Side-chain changes in a minibinder against a Pseudomonadota toxin

The target is a toxin from Pseudomonadota: MLTINGWTILAHPLFLDQLEKLIGAVEELKEKKPHEYQKKPSTKLLAALNKLLFQSIPTDPTAAVYRQGGTLGEAHKHWFRAKFGNGRFRLFFRYSSAEKIIIFAWVNDETKLRTYGSRTDAYKVFKAMLQKGNPPDDWDALCASASDQATVDRLGKSSPPNS

The starting design is an 86-residue minibinder: NNLSPEERGREQEELEAGIFLATYLLKRSKKRAQKAKANGEIEKAKKLARQALIVIRYLKEGLGRKSPKFAKELEEFKRDFEKLAQ

Structure prediction before any mutation:
């Protein structure tokens, strides 16, 4: 189980699919263009995302900058998001201060974390996903899917190496 | 396998803890859905059940593959939530 600043870090399978695709894309770029890949957009996006997952958000997931207010609807104010990629991308997550758990759930992007729409489209899409129950809005259901040992192992493989 | 006895023991303990937690959360979700149905909150009960069914699908691909006993328990949960989602 990954712990950072006293927070248990978990991720929903939807987000892990996205993270692994991005990692795979960066590894492919590194293999094909080992002297140029660090300048490529996907590599910069992965670096920004890693900082959010393993540094910025675990420092204080309660920070006001992560609040989306009522944009997902009044029933979903317990969802937060972090903007990255020059504001084109939003990483949606929840936390519980009582349990000291952070769960990363989804990023707007259908291919290589690129967005076709505005900020509003990301919230519209995620709201529709919550209404369909995947990711689940219910905390018990969200924890159950994110706490699966195979899912925990996938996140651990995606974390920064020990420095 | 390539794991030491100590590493296999730790891996088994993590598996059992994960199964316990998943079972606990599914039992809570079932109780909450049953309570909602008993209180006449039919759409709330169906929503909780539908979310649980999706979670069970993910668990079958993870912990359920590592534990045949848990896979059987997941089928029991699935039947219970299907009734609540009707």
């Amino acid at each position: 189980m990954l712990t950072i600043n006293g927070w248990t870090i978990l991720a929903h399978p939807l987000f892990l699919d996205q993270l692994e695709k991005l990692i795979g894309a960066v590894e492919e770029l590194k293999e094909k263009k080992p002297h140029e890949y660090q300048k490529k957009p996907s590599t910069k996006l992965l670096a920004a995302l890693n900082k959010l997952l393993f540094q910025s958000i675990p420092t204080d997931p309660t920070a006001a900058v992560y609040r989306q207010g009522g944009t997902l609807g009044e029933a979903h104010k317990h969802w937060f998001r972090a903007k990255f990629g020059n504001g084109r991308f939003r990483l949606f997550f929840r936390y519980s201060s009582a349990e000291k758990i952070i769960i990363f759930a989804w990023v707007n992007d259908e291919t290589k974390l690129r967005t076709y729409g505005s900020r509003t489209d990301a919230y519209k899409v995620f709201k529709a996903m919550l209404q369909k129950g995947n990711p689940p809005d219910d905390w018990d259901a969200l924890c159950a899917s994110a706490s699966d040992q195979a899912t925990v192992d996938r996140l651990g493989k995606s974390s920064p190496p020990n420095s | 396998n390539n794991l030491s006895p100590e590493e296999r023991g730790r891996e088994q303990e993590e598996l059992e803890a994960g199964i316990f937690l998943a079972t606990y959360l599914l039992k809570r979700s079932k109780k909450r859905a049953q309570k909602a149905k008993a209180n006449g909150e039919i759409e709330k009960a169906k929503k909780l059940a539908r979310q649980a069914l999706i979670v069970i699908r993910y668990l079958k691909e993870g912990l359920g593959r590592k534990s045949p006993k848990f896979a059987k328990e997941l089928e029991e949960f699935k039947r219970d939530f299907e009734k609540l989602a009707q």

Every structure and binding outcome described here is a computational prediction, not a measurement.

The first candidate, R57Y/Y58F, is predicted to weaken binding relative to the starting design, which remains the baseline. In the binder's second helix, R57 has no lasting contact with the target, while Y58 lies against target H12, P13 and N134 and hydrogen-bonds to N134. The variant cannot be placed reliably on the target. Phenylalanine lacks the tyrosine hydroxyl, which may cost that bond, although R57Y could also contribute.

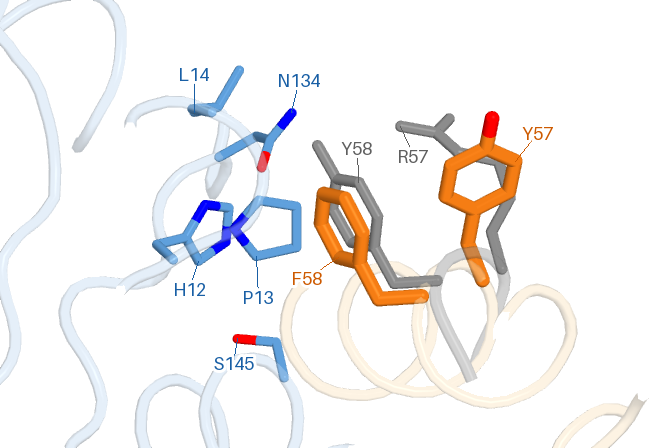
R57Y/Y58F laid onto the baseline pose near target H12, P13 and N134, with old side chains gray, new ones orange and target residues blue. These views use one predicted model apiece and draw its polar contacts as dashes; the discussion ignores those that don't recur across predictions.

I54V/L63H gives a predicted loss. Both positions are in the second helix, where I54 rests on target G133 and N134, and L63 meets target D148 through packing and a backbone hydrogen bond. No dependable binding mode emerges for the variant. The shorter valine or the more polar histidine might loosen this packing.

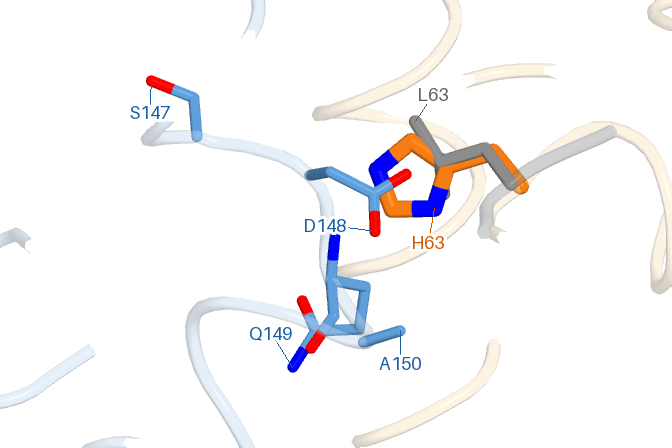
L63H overlaid on the baseline pose beside target S147, D148 and Q149.

L63R/K66R is expected to reduce affinity. It replaces the leucine lying against target D148 and a second-helix lysine that only grazes target A150. Arginine might seem a good partner for aspartate, but the modelled complex is too uncertain to show any such pairing.

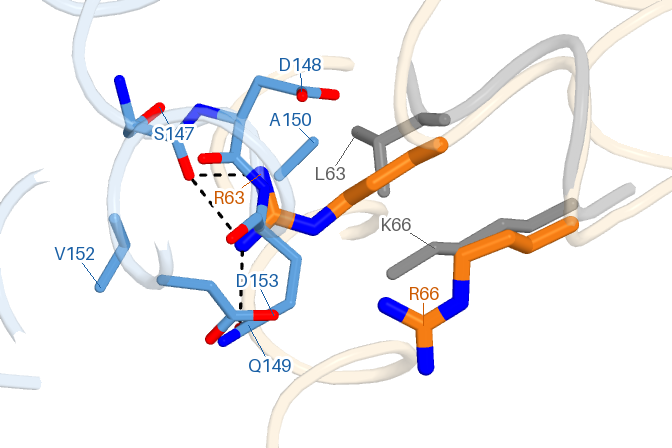
L63R/K66R with target D148, A150 and D153.

F20K/K66R is predicted to improve binding, and both changes enter the baseline. Binder position 20, in the first helix, has no consistent target contact as either residue, and R66 brushes target A150 as the lysine did, so the contacts do not explain the gain. Since K66R appears here too, L63R is the likelier cause of the previous loss.

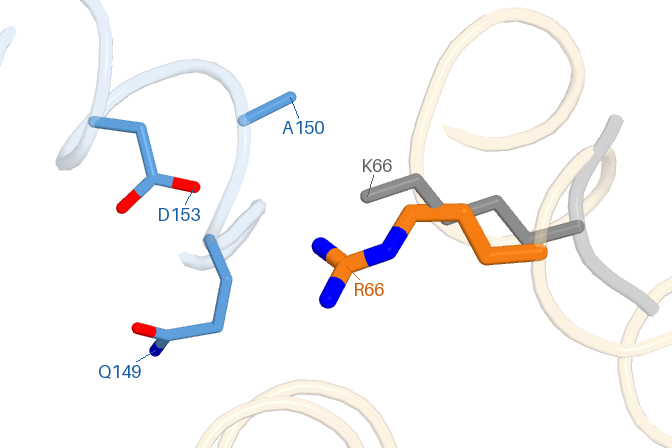
K66R near target Q149, A150 and D153.

Q51M brings a large predicted loss. From the second helix, Q51 sits against target P136 and hydrogen-bonds to the backbone of D137 and D138. With methionine, the binder has no well-defined placement. This side chain has similar reach but no amide, which suggests that the target backbone here needs a polar partner.

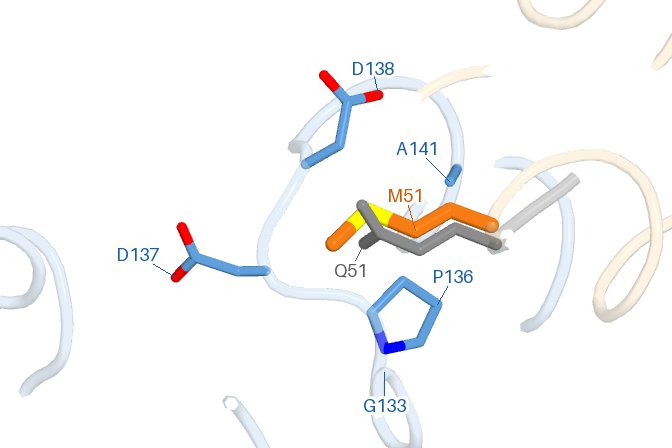
Q51M beside target P136, D137 and D138.

L21Y/Y24M is predicted to strengthen binding and is carried forward. In the first helix, L21 only skims target S147, whereas the larger Y21 packs against it; position 24 makes no regular contact before or after. Elsewhere, binder L59 gains packing on target D148, and L63 regains its backbone hydrogen bond there. Binder E14 is no longer close to the like-charged target D153, while R28 loses a salt bridge to target E99. The added packing may help, but neither change is tested alone.

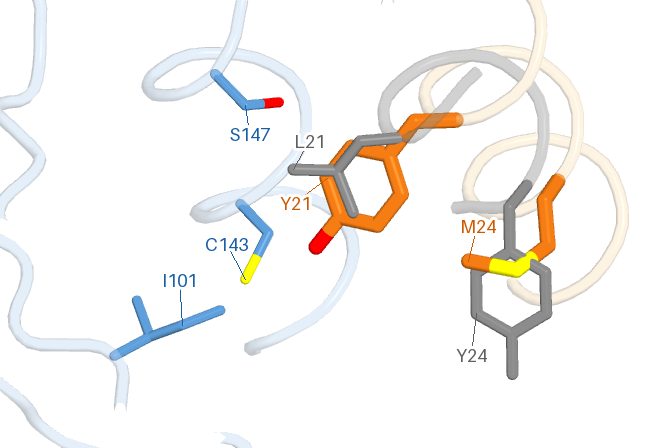
L21Y/Y24M with target I101, C143 and S147.

V55Y is expected to reduce affinity sharply. V55, in the second helix, nestles against target A141, A144 and S145, and the tyrosine variant finds no convincing fit. Such small target side chains let a helix approach closely, probably leaving too little room for an aromatic ring.

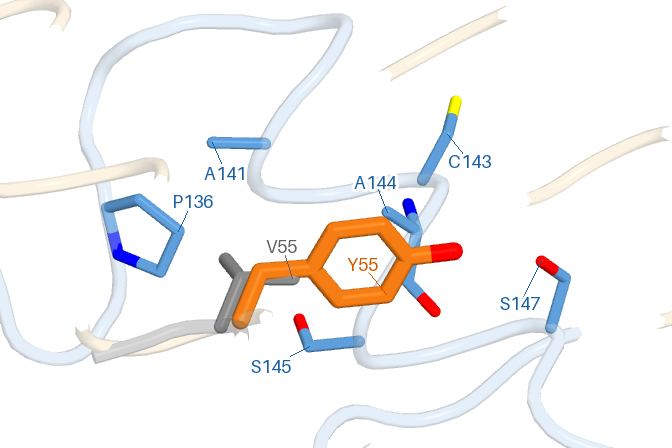
V55Y superimposed on the baseline pose at target A141, A144 and S145.

For L25D/Q51L, the predicted loss is large. First-helix L25 normally covers target D140, C143 and A144, so aspartate would put a negative charge beside D140. Leucine at binder position 51 cannot supply glutamine's side-chain hydrogen bonds. Either could explain why the variant's position on the target is unresolved.

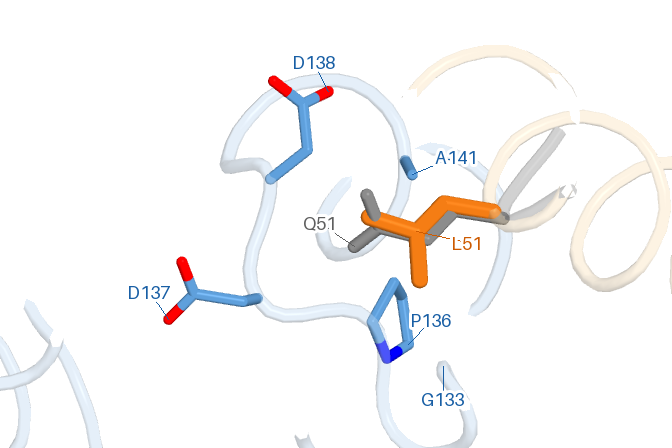
Q51L laid onto the baseline pose near target P136, D137 and D138.

R10E is predicted to impair binding severely. Neither arginine nor glutamate at this first-helix position keeps a steady contact with the target, so direct contacts offer no explanation. One possibility is that reversing the charge makes the binder less compatible, at long range, with a site rich in aspartates.

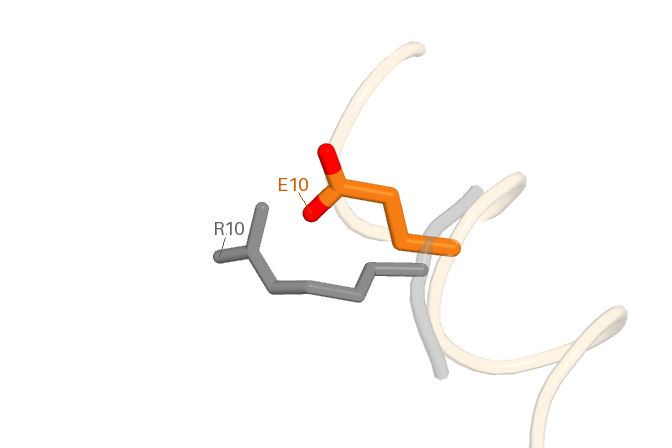
R10E, with no target residue close enough to be drawn.

V55I/Y58D also produces a large predicted loss. Isoleucine adds bulk against target A141, A144 and S145, while aspartate removes the tyrosine that lies on target H12 and P13 and hydrogen-bonds to N134. The new contacts cannot be assigned with confidence; crowding and lost aromatic packing are both plausible causes.

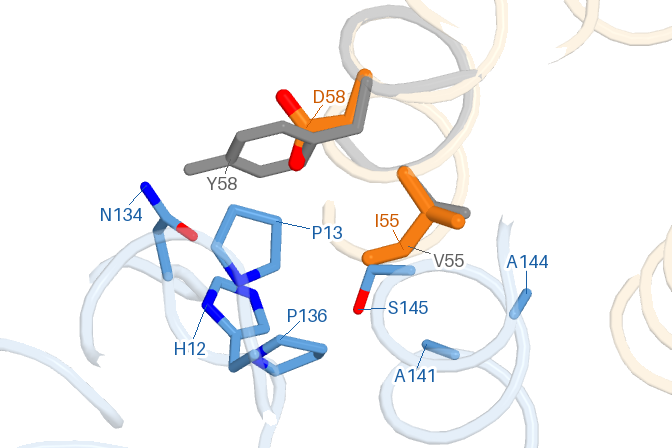
V55I/Y58D overlaid on the baseline pose with target H12, P13, N134 and A144.

Y58T/L59K is predicted to weaken binding greatly. Threonine is probably too short to span target H12, P13 and N134 as Y58 does, and lysine replaces the neighbouring leucine that rests on target D148. Although lysine could in principle pair with that aspartate, no trustworthy arrangement of the complex results.

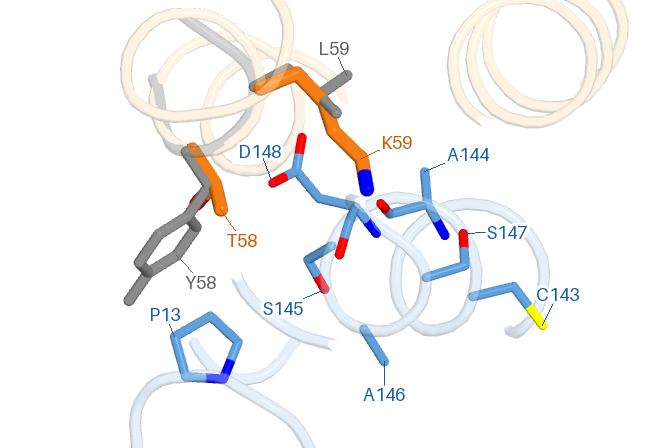
Y58T/L59K on the baseline pose near target P13, S145 and D148.

With Q51N, affinity is expected to fall steeply. Asparagine keeps the amide but is one methylene shorter, and the binder no longer settles into a clear position. Taken with Q51M, this suggests that bonding to the backbone of target D137 and D138 takes both glutamine's chemistry and its length.

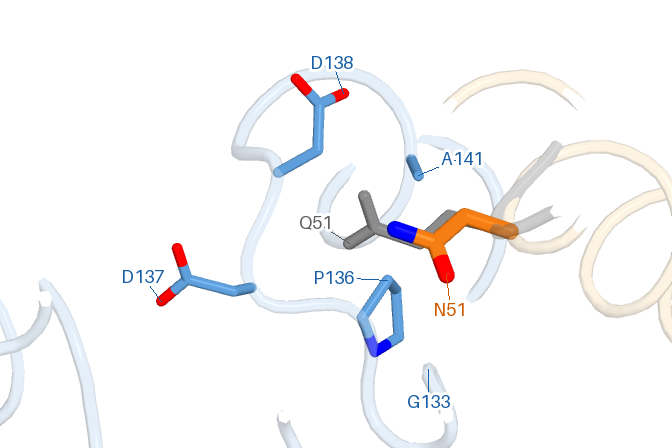
Q51N next to target P136, D137 and D138.

V55L leads to a large predicted loss. Leucine is hydrophobic like valine, yet its fit against target A141, A144 and S145 cannot be established. It is longer and branches farther from the backbone, so, as with tyrosine, the likely problem is size and shape.

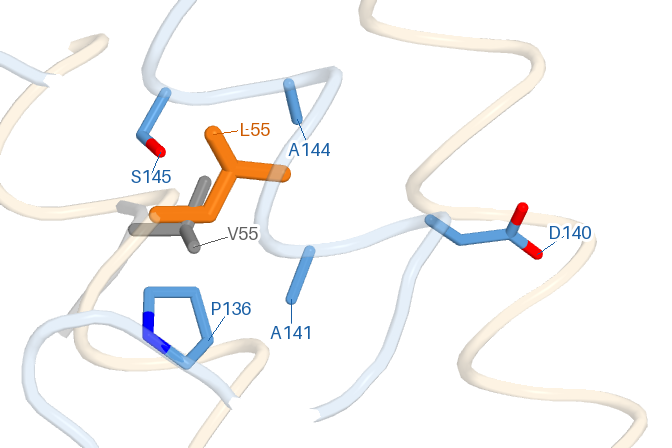
V55L superimposed on the baseline pose at target A141, A144 and S145.

E14D/Q51M is predicted to impair binding heavily. First-helix E14 makes only glancing contact with target Q149, whereas Q51M again removes the amide that bonds to the target backbone. The variant's placement is uncertain. Q51M alone already gives a large predicted loss, so little can be concluded about E14D.

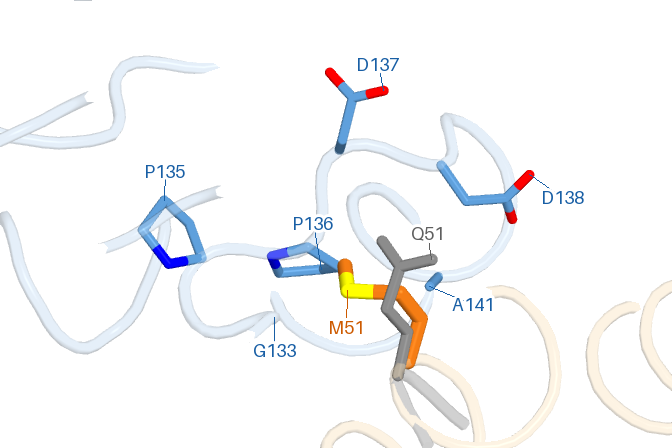
Q51M laid onto the baseline pose beside target P136, D137 and D138.

S29L/V55F is expected to reduce affinity greatly. First-helix S29 lies at the fringe of target D138, D140 and A141, and V55 also meets A141. Both replacements add hydrophobic bulk, and no reliable complex is modelled. Crowding by phenylalanine would match the other results at position 55, though S29L may share the responsibility.

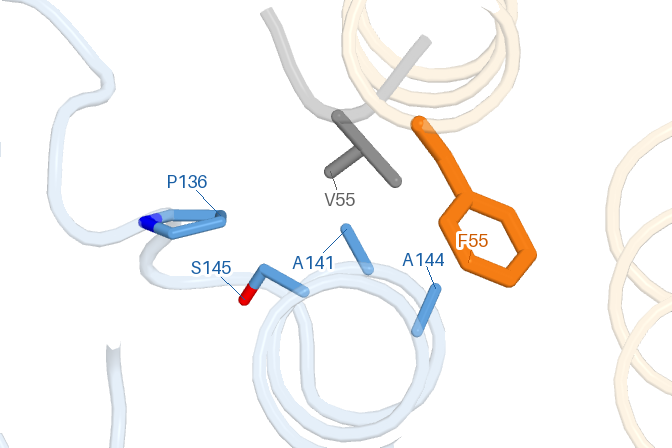
V55F with target P136, A141, A144 and S145.

Q51R/V55I carries a large predicted loss. Arginine offers a positive charge near target D137 and D138, but Q51 bonds to their backbone, a geometry that a longer side chain may not reproduce. Isoleucine again enlarges the residue facing target A141 and A144. The binding mode is undetermined, and the two effects cannot be separated.

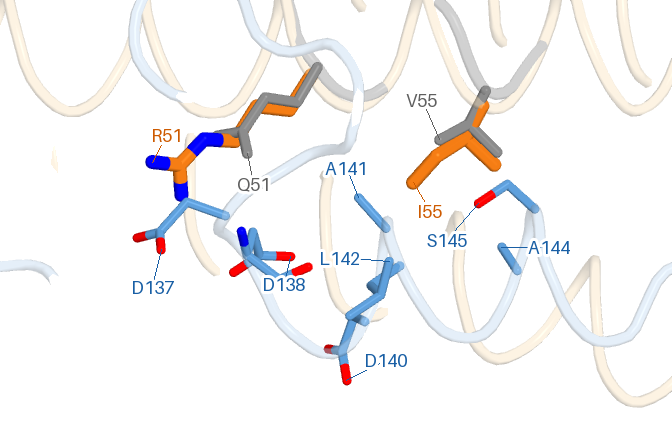
Q51R/V55I overlaid on the baseline pose near target D137, D138, A141 and A144.

E14T is predicted to strengthen binding greatly and joins the baseline. Where glutamate hardly reaches target Q149, threonine packs against it and hydrogen-bonds to target D153. A small, neutral hydroxyl side chain probably suits this acidic neighbour better than a carboxylate does. Other contacts shift too: binder Y21 gains packing on target C143, L63 gains packing on target S147, and R66 forms a salt bridge with target D148. In exchange, D148 loses its packing with binder L59 and its backbone hydrogen bond with L63.

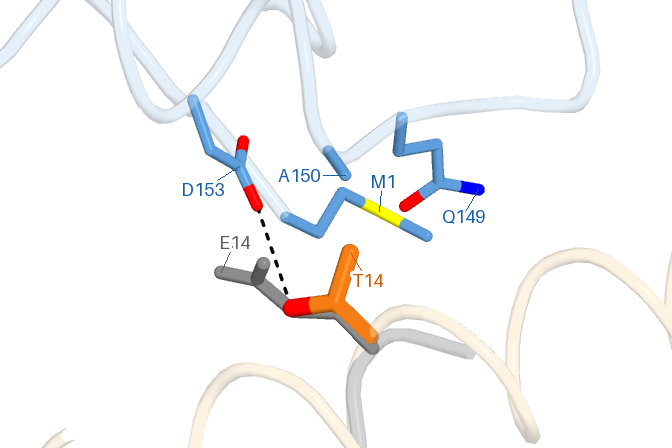
E14T near target Q149, A150 and D153, with the old binder laid onto the new pose.

The best design overall carries E14T/F20K/L21Y/Y24M/K66R. It shows a large predicted gain over the starting design, and its interface is modelled with confidence.

Its sequence is: NNLSPEERGREQETLEAGIKYATMLLKRSKKRAQKAKANGEIEKAKKLARQALIVIRYLKEGLGRRSPKFAKELEEFKRDFEKLAQ

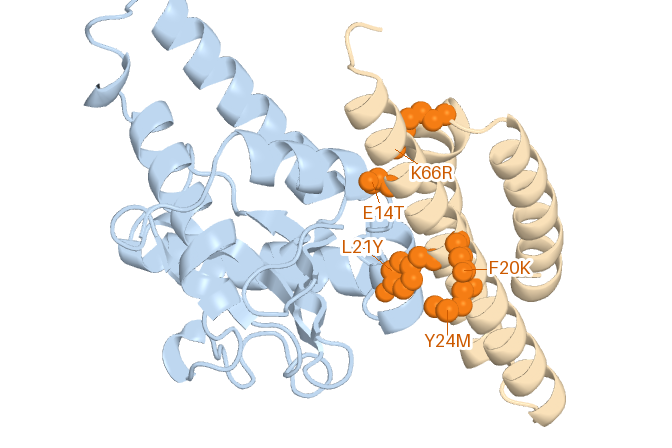
The whole final complex, with the target pale blue, the binder pale orange and the side chains that differ from the start as orange spheres.

Against this target, the predictions favor a closely fitted second helix. Binder position 51 needs glutamine to reach the backbone of target D137 and D138, and position 55 needs a compact valine against target A141, A144 and S145. Tyrosine appears preferred at 58, where it covers target H12 and P13 and bonds to N134, although it is only ever replaced alongside another change. Binder L25, L48, I54 and L63 supply the surrounding hydrophobic packing, with Y21 resting on target C143.

Around this core, the predictions favor positive or neutral polar partners for the target's aspartates. Binder R28 and R32 pair with target D140, R32 also with D138, and R66 with D148. Threonine at binder position 14, facing target Q149 and D153, gives the clearest predicted gain from a single change. The predictions argue against enlarging position 55, shortening or removing the amide side chain at 51, and putting glutamate at 10. More tentatively, since the evidence comes from paired changes, they also disfavor aspartate at 25 or 58 and histidine or arginine in place of L63.